# Nanobody substitutions against a bacterial nucleotidyltransferase domain

The surface this nanobody covered on its target, a bacterial nucleotidyltransferase domain-containing protein, was a largely hydrophobic patch of strand residues, bordered by a loop and a helix end. Every structure and binding effect described here, however plausible, was a prediction and not a measurement.

Target sequence: MYSGVRFREHGNDKGNPLMAQRNENVIKIVRQFLDEIQKSYKIELAFLYGSYAKGASNEWSDIDIAIVSPDFSDDLLKERLILTKLAIPIDDRIEPKPFNKESFNPNDPLVYEITQNGLPLI

Starting nanobody: EVQLVESGGGLVQAGGSLRLSCVASGITLNNGAMAWYRQPPGNERDWVATIVNDKTSYADSVKGRFTVSRDNAKNTLYLQMNSLEPEDTATYYCWDWFNQIWGQGTLVTVSS

Structure prediction before any mutation:
Amino acid sequence: MYSGVRFREHGNDKGNPLMAQRNENVIKIVRQFLDEIQKSYKIELAFLYGSYAKGASNEWSDIDIAIVSPDFSDDLLKERLILTKLAIPIDDRIEPKPFNKESFNPNDPLVYEITQNGLPLI
Amino acid sequence: EVQLVESGGGLVQAGGSLRLSCVASGITLNNGAMAWYRQPPGNERDWVATIVNDKTSYADSVKGRFTVSRDNAKNTLYLQMNSLEPEDTATYYCWDWFNQIWGQGTLVTVSS
């Protein structure tokens, strides 16, 4: 029996102290991950994107990170596996998305979304 | 043709300020991923700041002291550098990722 469900307004949660603290903690986690990657790869650009960049995250949300490096091969699935193995001991919510010069193309809708709405970190 | 030209470098006392400019010609900056890098004497080029659209990020060593901005009407990228320290001495380069071009650099010397 559903009763009394109030219509919920779509709101800006940026003033919520728990969201502000969560975002600061996520940025620290992501910088730790990027520091680890930089031991082996030259990073030209890096972005936080997805739900954390849009302020629509909760504590179980994936941490979507785009990493652009000239050192990534065209086998981006293999590169993602390598990055995922580096991410797990830091935070298993991290979902790395590697790009190289050719694949970080603004004509790709995902790349367009990342550059328009993502938070640059490098 | 297509180039980035930095200016505004020079000699400044510690604690001082400078504003660097990077003027683009042959390309438009209004939607690019652009960055400032610096190369201290005898060292490798280090990342300083990035701007993509209206969002920015900074290296820890400059955060709170440096501000990157873009004026699309003037096709110019800026780096406002405050509270300068001797370790900020470097040649500063602007970089446009999508076009893969660097400027020639502008020298900043911070004396104690």

Positions are numbered sequentially along each chain, not by an antibody scheme. Initially, the binder's CDR2 lay against target F47, T115 and the stretch around P120, while CDR3 reached E44, L45, K101 and F104. Each candidate was built on the best design so far, the incumbent, and compared with it. All substitutions were in the binder.

## Candidate 1

A to P at position 33 (CDR1) came with Y to S at position 58 (CDR2). A33 had packed against target L45, and Y58 had grazed target R31. Predicted engagement of the target intensified, and this became the incumbent.

P33 kept the L45 contact, while S58 made no lasting one. Binder N53 moved its hydrogen bond from the backbone of target T115 to that of Q116. Proline may have stiffened CDR1, but neither substitution was tested alone.

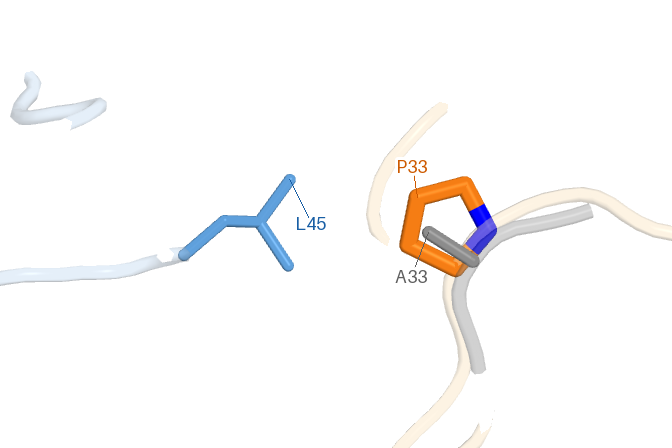
A to P at position 33 beside target L45, with the old side chain gray, the new one orange and target residues blue. The close-ups each come from a single predicted structure, whose polar contacts are dashed; the discussion ignores those that don't recur across predictions.

## Candidate 2

F to L at position 98 changed a CDR3 residue that had initially touched target F104, P106 and T115 but had no consistent contact in the incumbent. When assessed, the variant was predicted to underperform badly.

It had no reliable binding pose, a loss the contacts did not explain.

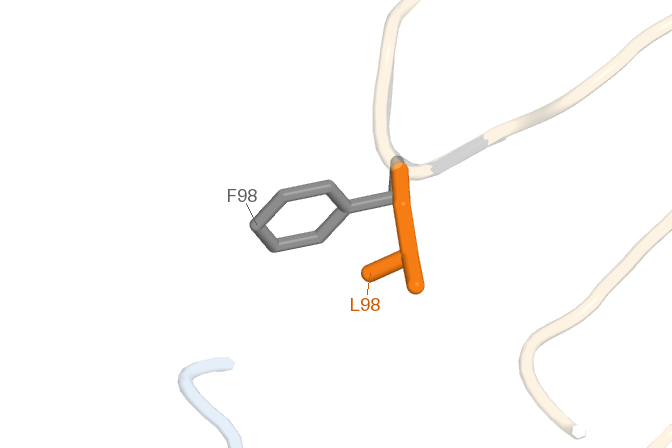
F to L at position 98, with no target residue close enough to draw.

## Candidate 3

P to A at position 33, against target L45, was paired with F to N at position 98, which lacked a stable partner. The pair was expected to lower affinity.

The binder docked differently, with A33 on target I27 and N98 touching target N23 and forming a backbone hydrogen bond to it. These contacts apparently made a poor replacement for the original site.

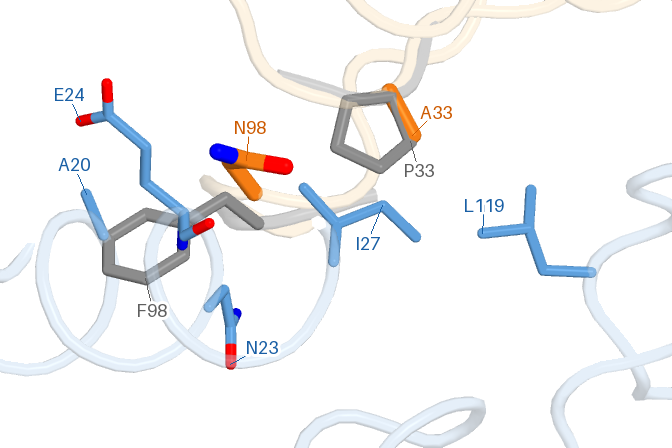
F to N at position 98 and P to A at position 33, with target A20, N23, E24, I27 and L119.

## Candidate 4

S to F at position 57 enlarged a CDR2 residue resting on target L121. Modelled engagement waned sharply.

No dependable pose emerged. Although the neighbouring surface was hydrophobic, there was probably too little room for a ring.

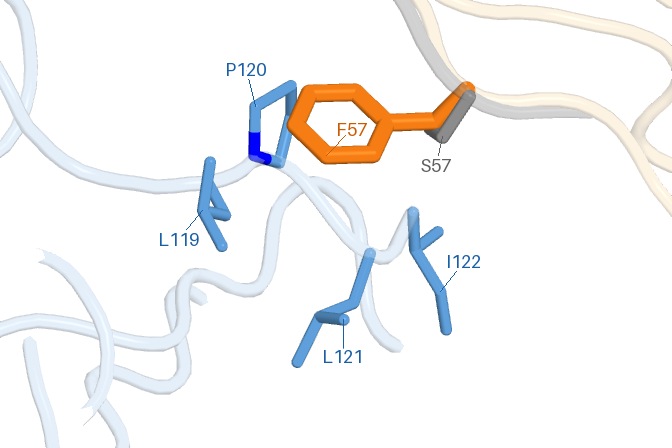
S to F at position 57, with target L119 through I122.

## Candidate 5

P to K at position 33 accompanied N to Y at position 53. P33 had touched target L45, and N53 had hydrogen-bonded to the target's Q116 backbone. The binder was predicted to fall far short of the incumbent.

Its placement became uncertain. A charge beside leucine or the loss of the asparagine's bond could each have contributed.

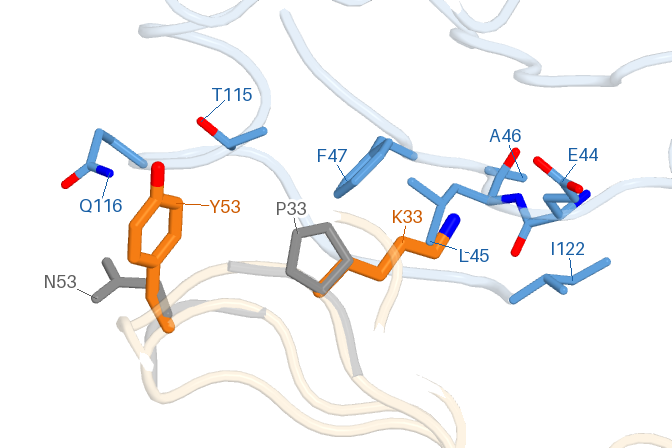
N to Y at position 53 and P to K at position 33, with target residues including L45, F47, T115 and Q116.

## Candidate 6

V to F at position 52 altered the CDR2 residue packed against target F47 and T115. This was expected to lower affinity greatly.

The variant found no convincing pose, suggesting that the ring fitted this spot less well than the compact valine.

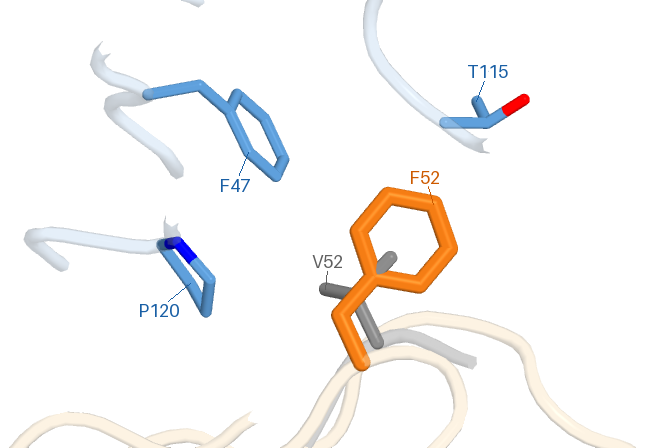
V to F at position 52, with target F47, T115 and P120.

## Candidate 7

P to R at position 33 was combined with Q to Y at position 100 (CDR3). The old residues had contacted target L45 and K101, respectively. Computed engagement dropped steeply.

No pose could be trusted. Arginine, like lysine, may have been too long and polar beside L45, though the tyrosine's share was unknown.

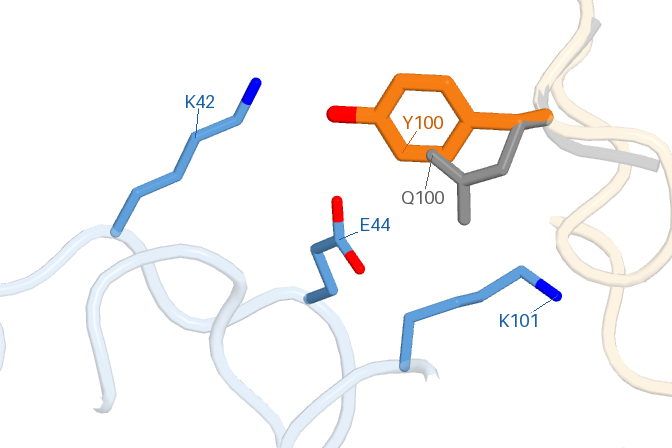
Q to Y at position 100, with target K42, E44 and K101.

## Candidate 8

P to L at position 33 and V to I at position 52 replaced the partners of target L45 and of target F47 and T115. On assessment, the binder was predicted to trail the incumbent by a wide margin.

It lacked a well-defined pose. Both substitutions were nonpolar, so shape or loop geometry presumably mattered beyond hydrophobicity.

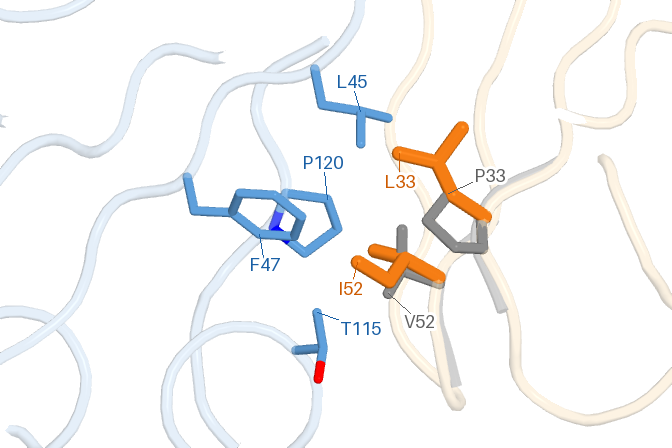
V to I at position 52 and P to L at position 33, with target L45, F47, T115 and P120.

## Candidate 9

S to Y at position 57, beside target L121, came with W to R at position 97. W97 in CDR3 had hydrogen-bonded to target E44 and packed against E44, L45, V68, K101 and F104. Expected affinity fell heavily.

Again there was no reliable pose. Arginine could hardly have reproduced tryptophan's broad packing, but a ring at 57 had already been damaging alone.

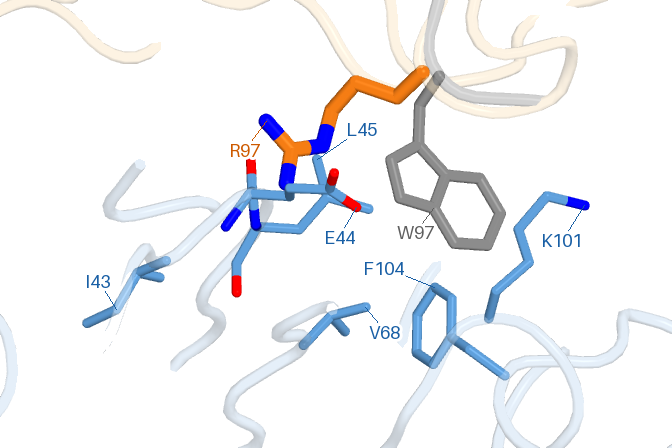
W to R at position 97, with target I43, E44, L45, V68, K101 and F104.

## Candidate 10

P to A at position 33, next to target L45, was joined by F to M at position 98, where the incumbent made no persistent contact. Predicted engagement weakened drastically.

The binder did not settle into a pose. Alanine at 33 had allowed one in the starting design, so it was unlikely to be the whole explanation.

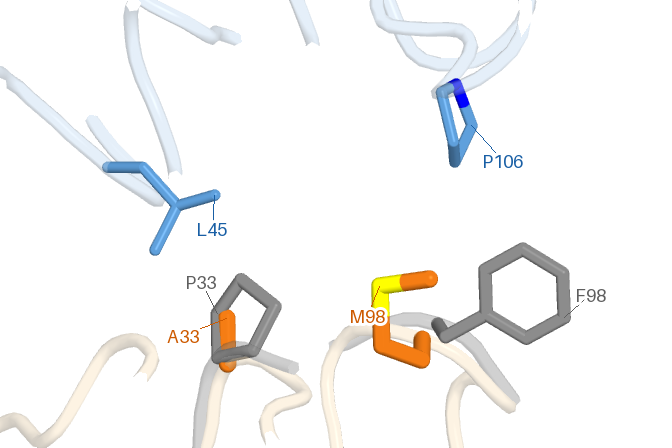
F to M at position 98 and P to A at position 33, with target L45 and P106.

## Candidate 11

V to A at position 52 trimmed the side chain touching target F47 and T115. This binder was predicted to underperform the incumbent.

A52 reached only F47. Binder P33 picked up target F47 and T115, and binder T50 reached P120, but W97 lost its hydrogen bond to E44. The binder seemed to have shifted toward the vacated space at a cost to CDR3.

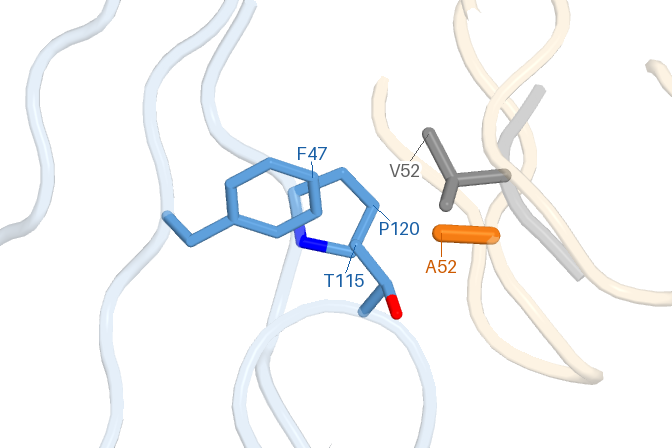
V to A at position 52, with target F47, T115 and P120.

## Candidate 12

P to S at position 33 changed only the residue against target L45. It was expected to reduce affinity severely.

No credible pose remained. This isolated the value of proline over serine, plausibly its nonpolar ring, its backbone restraint or both.

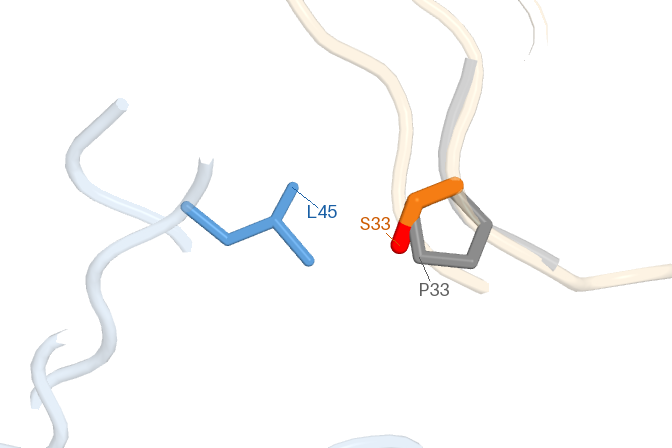
P to S at position 33, with target L45.

## Candidate 13

S to A at position 57 removed a hydroxyl beside target L121. Modelled engagement intensified greatly, and this variant became the incumbent.

A57 packed against both P120 and L121. Binder F98 regained target F104, while W97 stopped packing against E44 but kept its hydrogen bond. A methyl group probably suited this tight, nonpolar spot because it fitted without burying a polar group.

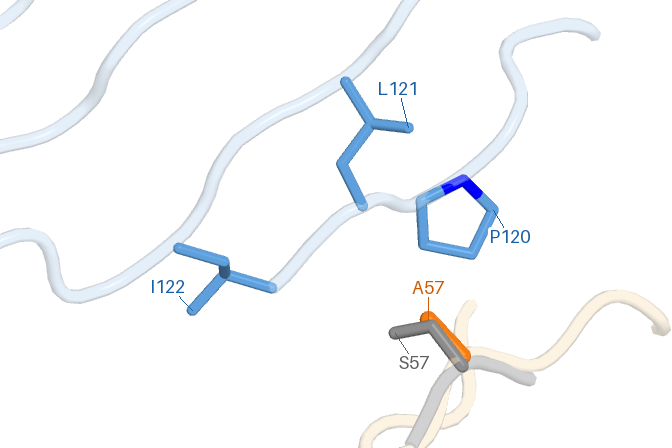
S to A at position 57, with target P120, L121 and I122.

## Candidate 14

F to Q at position 98 replaced a ring that now lay on target F104 and P106. The binder was predicted to perform about like the incumbent, which stayed in place.

Q98 gave up that packing and made a backbone hydrogen bond to target K101, while W97 packed against E44 again. These gains may have offset the loss. Why leucine had fared so much worse was unclear, although it was tested before A57 was present.

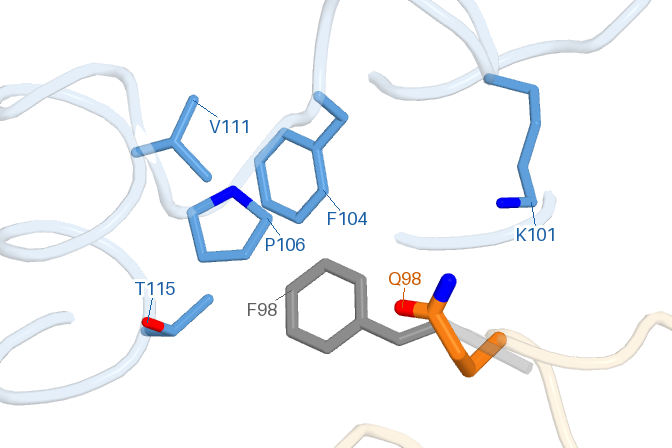
F to Q at position 98, with target K101, F104, P106, V111 and T115.

## Candidate 15

V to Y at position 52 was paired with F to V at position 98. V52 had contacted target F47 and T115, and F98 target F104 and P106. Together they were expected to lower affinity.

Y52 kept both partners, and V98 traded its packing for a backbone hydrogen bond to K101. Binder N53 switched back to the T115 backbone, and binder K55 bonded to that of target G118. A ring could therefore fit at 52 in this background, perhaps by displacing CDR2, but neither substitution could be blamed alone.

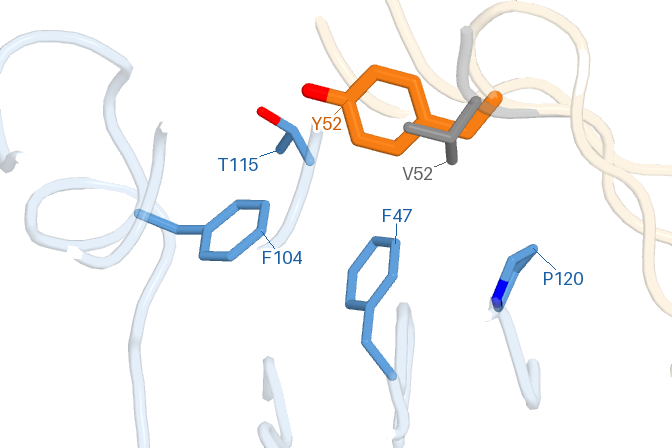
V to Y at position 52, with target F47, F104, T115 and P120.

## Candidate 16

N to L at position 31 (CDR1) came with T to L at position 50 (CDR2). N31 had brushed target Q116, and T50 had packed against target I122. Predicted engagement waned sharply.

L31 only skimmed T115 and Q116, while L50 reached L45, P120 and I122. The extra contacts did not explain the decline, though crowding at 50 was possible.

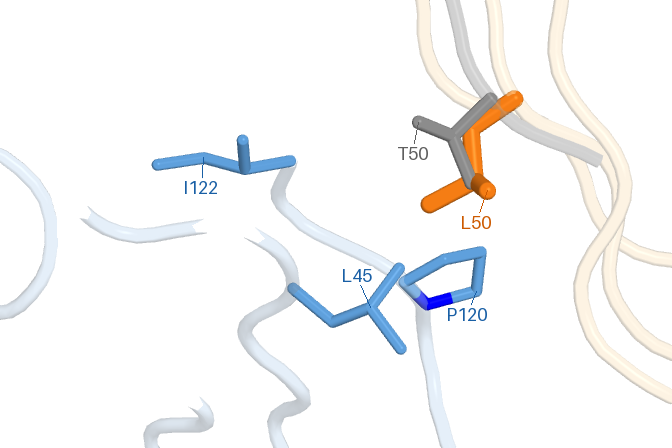
T to L at position 50, with target L45, P120 and I122.

## What the target wanted

Candidate 13 was the best design, predicted to bind far better than the start and with a confidently modelled interface. It carried A to P at position 33, Y to S at position 58 and S to A at position 57.

Final nanobody: EVQLVESGGGLVQAGGSLRLSCVASGITLNNGPMAWYRQPPGNERDWVATIVNDKTASADSVKGRFTVSRDNAKNTLYLQMNSLEPEDTATYYCWDWFNQIWGQGTLVTVSS

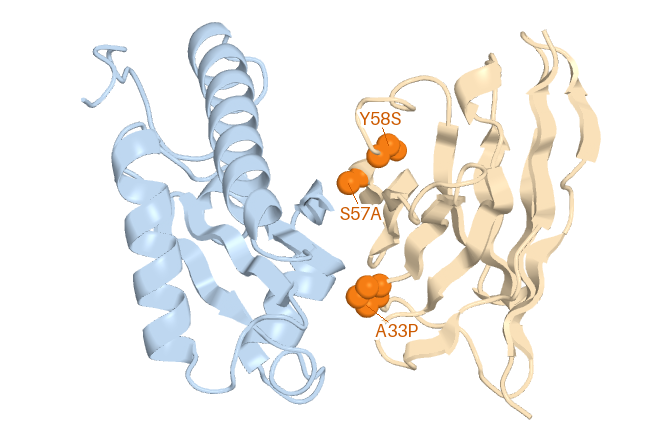
The final complex, with the target pale blue, the binder pale orange and the changed side chains as orange spheres.

The predictions favored compact, nonpolar binder residues against the target's strands: proline at 33 on L45, valine at 52 on F47 and nearby T115, and, most clearly, alanine at 57 on P120 and L121.

Around them, binder W47 and T50 covered target I122, N53 and K55 hydrogen-bonded to the Q116 backbone, and W97 spanned L45, V68, K101 and F104 while bonding to E44. None was varied alone, so the case for keeping them rested mainly on their contacts. Position 98 accepted phenylalanine or glutamine once A57 was present.

The predictions disfavored rings at 57, larger or smaller replacements at 52, and giving up proline at 33. On this surface, a close fit appeared to count for more than added hydrophobic bulk.